A binder for this site on an enterobacterial type II toxin of the RelE/ParE family faced a mixed chemical problem. The largely helical surface placed nonpolar side chains close to both acidic and basic ones, so a nanobody had to cover the former without stranding the charges of the latter. None of the binders described here was made or assayed, and all structures and binding effects are predictions.

Target sequence: MKCSNHYYNSRHNEKGLFMGFTLYVHKRFDRVFKKTRLTDSVLCYAEGDVITGVFEADLGGGVIKKRLALHQGKRGGVRTVIFFRQGTNLVYYDGWVKNLSRKYAREIDEDQLDTYRDVARMFFRANSEVMSLLVRSGMVREVKCNEN

Starting nanobody: QVQLQESGGGLVQPGGSLRLSCAASGFTEYIGVVGWFRQAPGKEREFVAASRWSGSRTNYADSVKGRFTISTDNAKNTVYLQMNSLNSGDTAVYYCAAELFTPYPLTNPSEYNYWGQGTQVTVSS

Computed backbone of the complex, before any changes:
């Protein structure tokens, strides 16, 4: 169990041992949440959770479901689909605002999950040259956490 | 750097068939969706068919549904358009298109960043 939060990740440790991994946000994610108050600082906090195993579901293939609170702290929040494996970049890909009138949690059906796994695999294979292309084309944007 | 090259166009009689091919190169392991669009003289480019690169999920324009079939051969990095029961309204330049990192069979040409040069299909009575 990793509840001690001593996970040695790509950010930093006490002695300055540094390995860089990058947080990306896909344009699909930004489109879904463009009318919300979901800020980059919230995404940066949630990255720390995901890296240490704190999330709602591991859906396999590096596809992670994570709940985020909206800035207001109201019940409902948002649900996010994240692509992550240990030792890789983290990508916010998709999501939705929780519909408070539903009796059941929204499920990702098998076909949609297969779709997410396909895209996740592509991101896990992408080297820095490919990721730079994606940033320049506007497919993803890089988020710099802990730089100020 | 996805490069796309169409082939297989030509002259055909009404009611005939053609099979178009589109060979992809460069960054092919990141292709999520491929599609076919066409443009007749004096008209805007219009959607014909699209397919998820790694699956069977497809989408077709109403005007070709039942007559055209899109398919992929990932081992050859090739997408095909089988066109049957051709009529004069199918005369156009046909373009192959691809988009990276998305698996959805997109119908809007503005969603595709990579395009071939086109292949002419002429259906003459």
């Amino acid at each position: 169990m990793k509840c001690s939060n001593h996970y040695y990740n790509s950010r930093h440790n006490e002695k300055g041992l540094f390995m860089g991994f990058t947080l990306y946000v896909h344009k699909r994610f930004d489109r879904v949440f463009k009318k919300t108050r979901l800020t980059d600082s919230v995404l940066c906090y949630a990255e720390g959770d995901v890296i240490t195993g704190v999330f709602e579901a591991d859906l396999g293939g590096g596809v992670i479901k994570k709940r985020l609170a909206l800035h207001q702290g109201k019940r409902g929040g948002v649900r996010t689909v994240i692509f992550f494996r240990q030792g890789t970049n983290l990508v916010y890909y998709d999501g939705w605002v929780k519909n408070l009138s539903r009796k059941y949690a929204r499920e990702i059906d098998e076909d949609q999950l297969d779709t997410y796994r396909d895209v996740a695999r592509m991101f896990f294979r992408a080297n820095s040259e490919v990721m730079s292309l994606l940033v320049r084309s506007g497919m993803v944007r890089e988020v710099k956490c802990n730089e100020n | 750097q996805v490069q796309l090259q169409e082939s297989g166009g030509g002259l055909v009689q009404p009611g005939g068939s053609l099979r178009l091919s589109c060979a992809a190169s460069g960054f092919t392991e990141y292709i999520g969706v491929v599609g076919w669009f066409r443009q007749a003289p004096g008209k805007e480019r219009e959607f014909v068919a699209a397919s998820r690169w790694s699956g069977s999920r497809t989408n077709y324009a109403d005007s070709v549904k039942g007559r055209f079939t899109i398919s992929t051969d990932n081992a050859k990095n090739t997408v095909y358009l089988q066109m049957n029961s051709l009529n004069s309204g199918d005369t156009a330049v046909y373009y192959c298109a691809a988009e990276l990192f998305t698996p959805y069979p997109l119908t809007n040409p503005s969603e595709y960043n990579y395009w071939g040069q086109g292949t002419q299909v002429t259906v003459s009575s």

Residues are numbered sequentially along each chain, without an antibody numbering scheme. Initially, the binder's F27 and Y30 in CDR1 and F101 in CDR3 covered a patch around target M122, F123, V130, L133 and L134. CDR2 faced target D111, D114 and D118, while binder P103 and Y104 lay against target T115. Each step was compared with the template, the best design up to that point.

## Step 1: Lysines at 52 and 104

The binder received R52->K in CDR2 and Y104->K in CDR3. R52 had formed salt bridges with target D114 and D118, while Y104 had packed against target R28 and T115 and hydrogen-bonded to Q112. Predicted binding was essentially unchanged, and the template was kept. K52 made no lasting contact, and K104 brought a positive charge near target R28. Binder F101 gained contact with target M139, but the contacts did not explain why the losses cost so little.

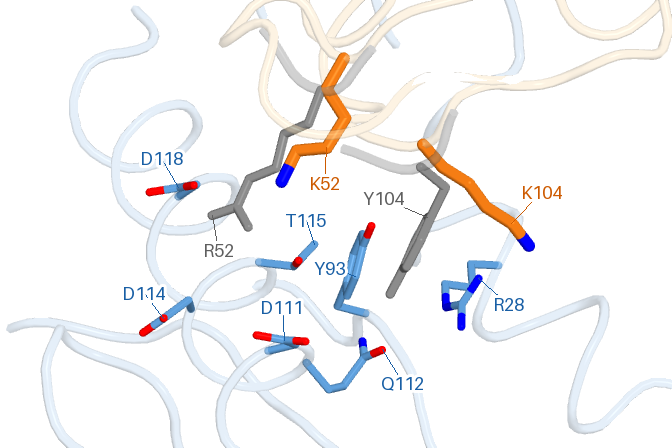
R52->K and Y104->K near target R28, D114 and D118, with old side chains gray, new ones orange and target residues blue. These views use one predicted model apiece and draw its polar contacts as dashes; some don't hold up in repeat predictions, and the text doesn't count them.

## Step 2: Aspartate at 100, tryptophan at 104

In CDR3, L100->D replaced a leucine that grazed target M139, and Y104->W replaced the tyrosine lying on target R28 and T115. The pair was strongly disfavored by the calculation and was dropped. No reliable binding geometry emerged. A charge beside nonpolar surface or an oversized ring could have been responsible.

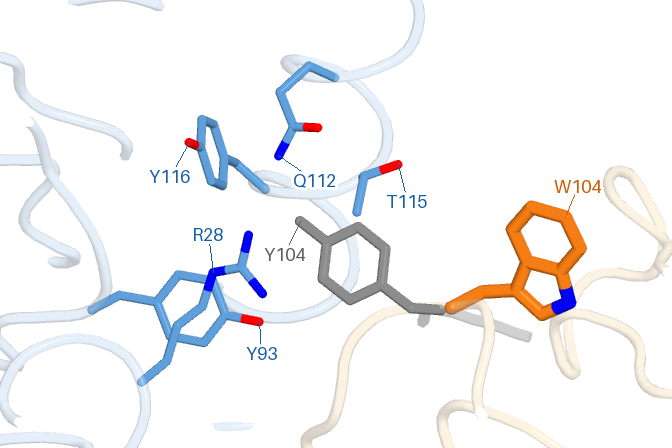
Y104->W, laid onto the template's pose, near target R28, Y93 and T115.

## Step 3: Asparagine at 102

T102->N altered a CDR3 residue with no persistent target contact. Predicted binding was improved, and this design became the template. N102 only brushed target M139, but binder R52 gained a salt bridge to target D111 and packing against T115. The benefit may therefore have been indirect, through a change in how the loops were seated.

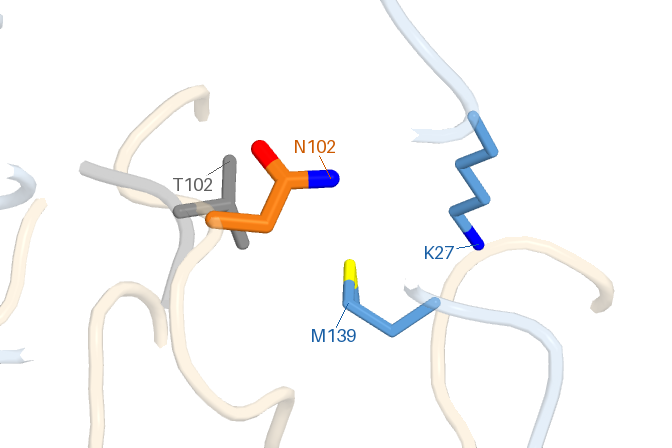
T102->N beside target K27 and M139.

## Step 4: Aspartate at 113

The CDR3 replacement N113->D put a charge where asparagine had lightly touched target S137. The prediction hardly moved, and the template stood. D113 had no steady partner, suggesting that this peripheral contact mattered little.

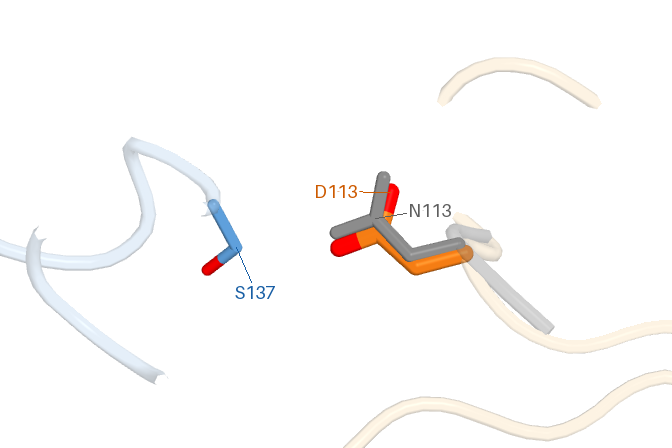
N113->D near target S137.

## Step 5: Phenylalanine at 104, glutamate at 106

Y104->F and L106->E were made together in CDR3. Y104 had packed against target R28, Q112 and T115, with a hydrogen bond to Q112, whereas L106 had no regular contact. The variant came out ahead in the prediction, and both replacements entered the template. F104 gave up the hydrogen bond and packed against target R28, Y93 and T115, while E106 just reached R28. Ring packing and an acid near arginine were both plausible benefits, although neither was isolated.

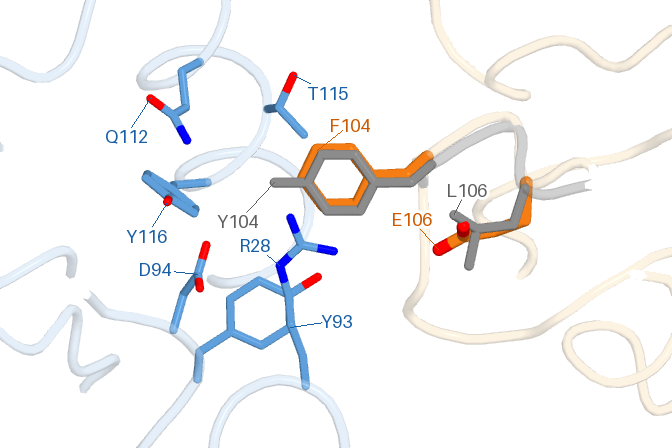
Y104->F and L106->E near target R28, Y93, Q112 and T115.

## Step 6: Leucine at 101

F101->L exchanged the CDR3 ring resting on target M122, F123, V130 and L134 for a smaller aliphatic group. Predicted binding was weaker, so phenylalanine stayed. Leucine retained the other contacts but lost V130, and new packing of binder L100 against target L134 did not compensate. The patch apparently needed the reach of the ring as well as its hydrophobicity.

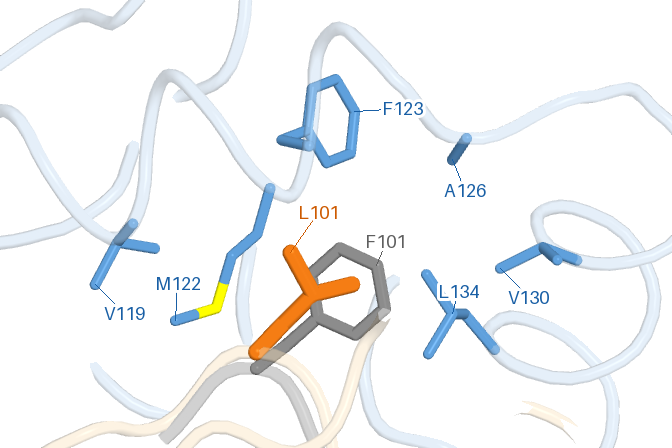
F101->L against target M122, F123, V130 and L134.

## Step 7: Aspartate at 110

S110->D changed a CDR3 serine that had no steady hold on the target. The calculation showed no clear preference, and serine was retained. Aspartate likewise found no partner, which probably explained its lack of effect.

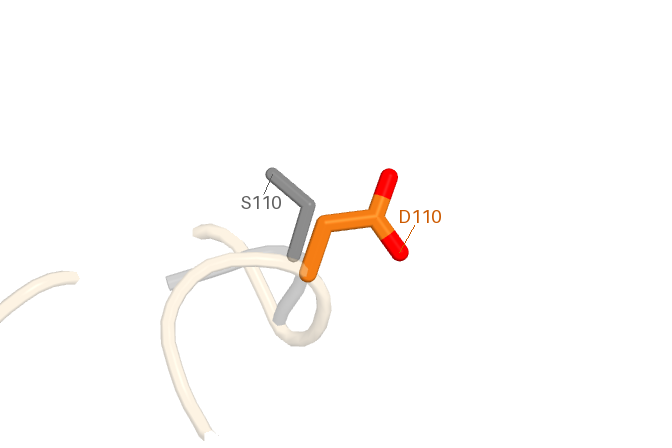
S110->D, with no target residue close enough to be drawn.

## Step 8: Arginine at 30, tyrosine at 101

Y30->R in CDR1 accompanied F101->Y in CDR3. Both original rings had packed on target M122 and V130, with Y30 also covering A126, and F101 covering F123 and L134. Predicted binding was greatly reduced, and neither replacement was kept. The complex could not be modelled with confidence. Adding a charge and a hydroxyl to the same nonpolar patch probably made it costly to bury, though the share of each was unknown.

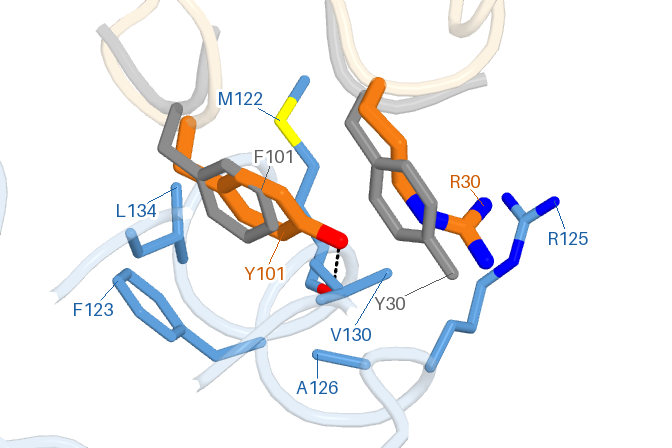
Y30->R and F101->Y with target M122, F123, A126, V130 and L134.

## Step 9: Aspartate at 100, glycine at 114

L100->D was paired with Y114->G in CDR3. Both original residues had grazed target L133, and L100 also M139. This design fell far behind in the prediction and was discarded. D100 still brushed M139, but G114 lost contact and binder F27 no longer packed on L133, although binder E99 gained a salt bridge to target K27. The leucine and tyrosine may have supported the loops or sheltered the nonpolar patch more than their light contacts implied.

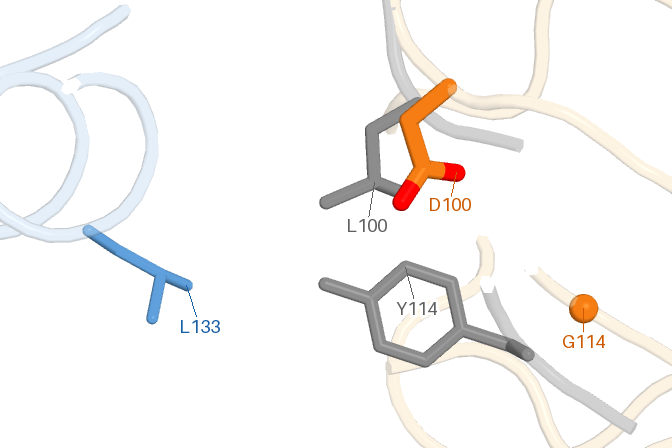
L100->D and Y114->G near target L133.

## Step 10: Tyrosine at 106

E106->Y replaced the CDR3 glutamate at the fringe of target R28. Predicted binding remained about level, and glutamate stayed in the template. Y106 lightly touched target R28 and R31. Binder F101 gained a backbone hydrogen bond to target H26, while F104 lost its packing on target T115. These shifts may have cancelled, and a negative charge at 106 did not appear essential.

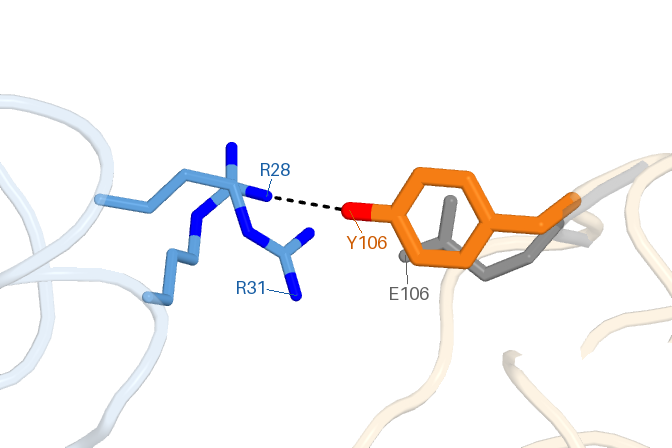
E106->Y beside target R28 and R31.

## Step 11: Threonine at 102, tryptophan at 104

In CDR3, N102->T restored the starting residue and F104->W enlarged the ring. N102 had skimmed target Y93, and F104 had packed on target R28, Y93 and T115. The calculation strongly disfavored the pair, leaving the template as it was. T102 barely reached target Y93 and V119, while W104 packed on R28 and Y116 but no longer on Y93 or T115. The indole may have fitted poorly, but the reversion also undid the gain of step 3.

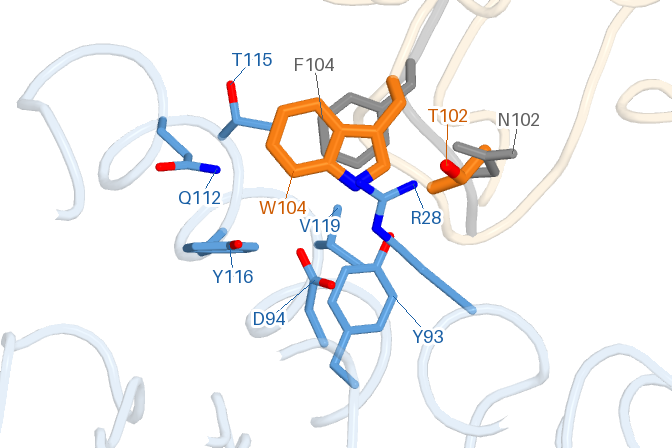
N102->T and F104->W near target R28, Y93, T115 and Y116.

## Step 12: Glutamine at 29, glycine at 103

E29->Q in CDR1 was combined with P103->G in CDR3. E29 had formed a salt bridge with target R125, and P103 had packed on target T115 and V119. Predicted binding was much stronger, and the variant became the template. Q29 merely brushed target M122, but the G103 backbone hydrogen-bonded to target Y93. Further hydrogen bonds joined binder S56 to target D111 and the binder F101 backbone to target H26, and binder E99 paired with target K27. Glycine has the backbone NH and flexibility that proline lacks, which may have let CDR3 settle closer, although neither replacement was tried alone.

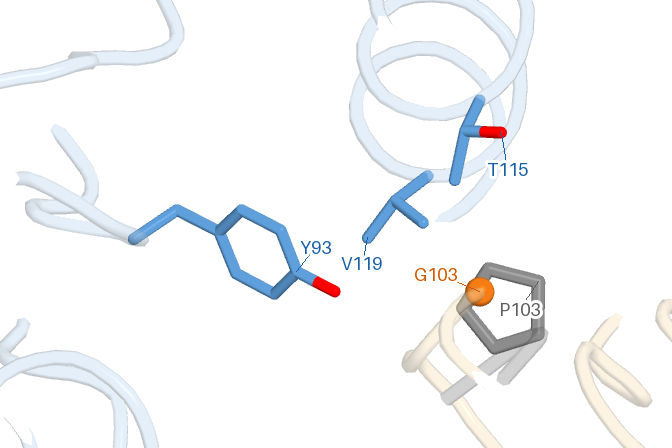
P103->G near target Y93, T115 and V119.

## Step 13: Serine at 52, glycine at 104

The binder next received R52->S and F104->G. R52 had bridged target D111 and D118 and lain against D114 and T115, while F104 had packed on target R28, Y93, Q112, T115 and Y116. Predicted binding was reduced, and both large residues were retained. S52 lost contact, G104 scarcely touched R28 and Y93, and binder S56 and R57 released target D111. Because lysines at both positions had been tolerated in an earlier template, lost side-chain length or charge was a likelier cause than any single lost bond.

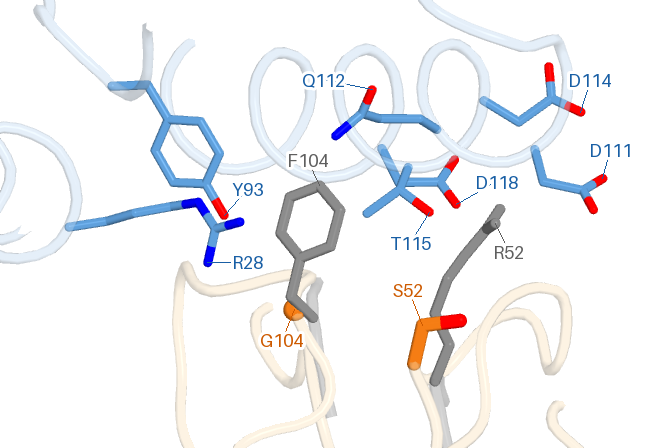
R52->S and F104->G near target R28, Y93, D111 and D118.

## Step 14: Tyrosine at 32, lysine at 54

G32->Y in CDR1 and S54->K in CDR2 enlarged residues that had lightly touched target M122 and D118, respectively. The variant came out far behind in the prediction and was set aside. Y32 hydrogen-bonded to target D118 and packed on D118, V119 and M122, whereas K54 found no partner. Despite added nonpolar contacts elsewhere, binder R52 lost its salt bridge to target D111 and its packing on D114 and T115. The extra bulk may have displaced CDR2 as a whole.

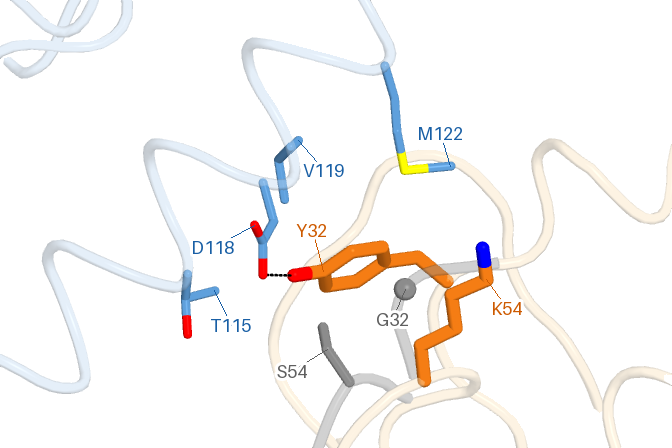
G32->Y and S54->K near target D118, V119 and M122.

## Step 15: Revisiting 102 and 104

N102->T and F104->W were applied to the newer template. Here binder N102 had packed on target H26 and hydrogen-bonded to Y93, and F104 had lain among target R28, Y93, Q112, T115 and Y116. Predicted binding was weaker, and the pair was not adopted. T102 only grazed target Y93 and V119, W104 packed on R28 alone, and binder S56 lost its bond to target D111. As in step 11, a poorer fit around Y93 seemed likely.

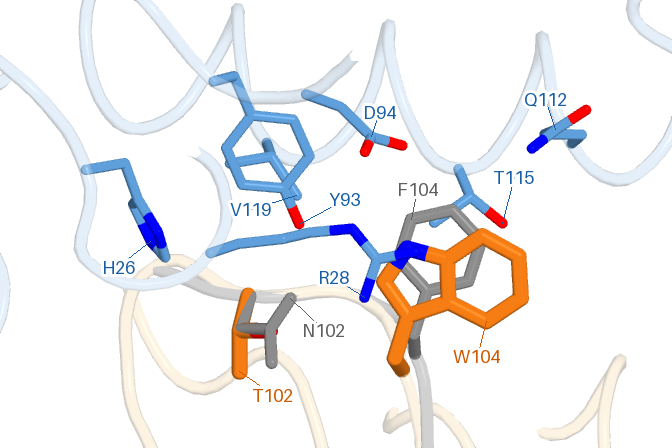
N102->T and F104->W near target H26, R28 and Y93.

## Step 16: Isoleucine at 32, lysine at 101

G32->I replaced the CDR1 glycine bordering target M122, and F101->K replaced the CDR3 ring covering target M122, F123, A126, V130 and L134. The calculation heavily disfavored this combination, and the template was kept. No dependable pose was obtained. A charge in the nonpolar patch was a likely cause, and crowding at position 32 may have contributed.

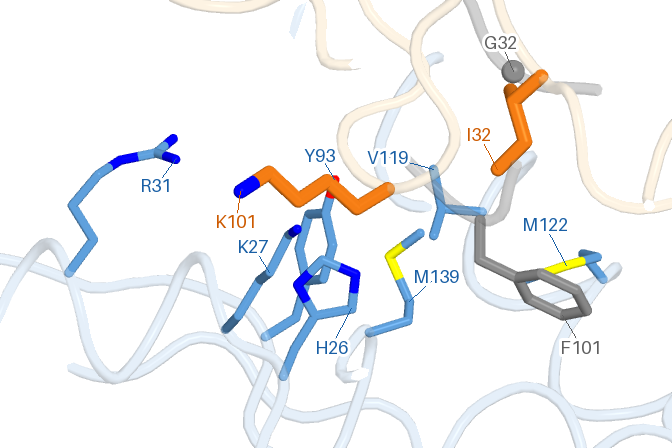
G32->I and F101->K near target H26, V119 and M122.

## What the target favored

The best design was the template from step 12, carrying E29->Q, T102->N, P103->G, Y104->F and L106->E. Its interface was modelled with confidence, and its predicted binding was far stronger than that of the starting nanobody.

Final nanobody: QVQLQESGGGLVQPGGSLRLSCAASGFTQYIGVVGWFRQAPGKEREFVAASRWSGSRTNYADSVKGRFTISTDNAKNTVYLQMNSLNSGDTAVYYCAAELFNGFPETNPSEYNYWGQGTQVTVSS

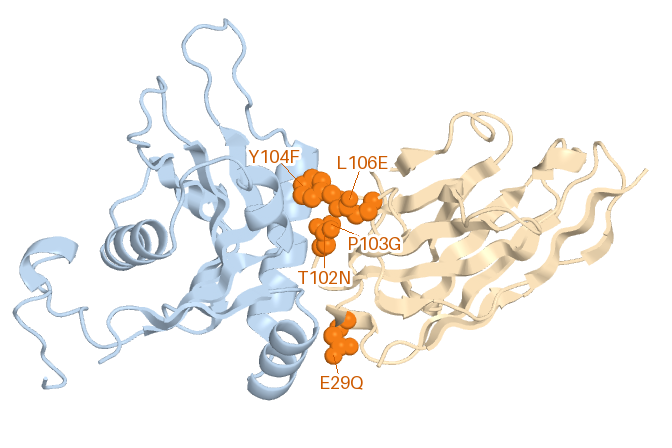
The final complex, with the target pale blue, the binder pale orange and the replaced side chains as orange spheres.

The predictions favored aromatic cover for the target's nonpolar patch, with binder F101 on M122, F123, V130 and L134, flanked by binder Y30 and F27. Near target H26 and Y93, they favored a hydrogen-bonding asparagine at binder position 102, followed by a flexible glycine and a phenylalanine that packed against target R28, Y93 and T115.

Complementary charges surrounded these contacts. Binder R52 and R57 met the acidic stretch around target D111 and D118, while binder E99, E106 and E111 met the basic cluster of target K27, R28 and R31. Individual salt bridges often appeared dispensable, and added acids at binder positions 110 and 113 brought no predicted gain.

The clearest single replacement to avoid was leucine at binder position 101. The calculation also disfavored designs with added polarity at 30 and 101, aspartate at 100, tryptophan at 104, bulk at 32, or very small residues at both 52 and 104, although each of these was seen only in paired replacements.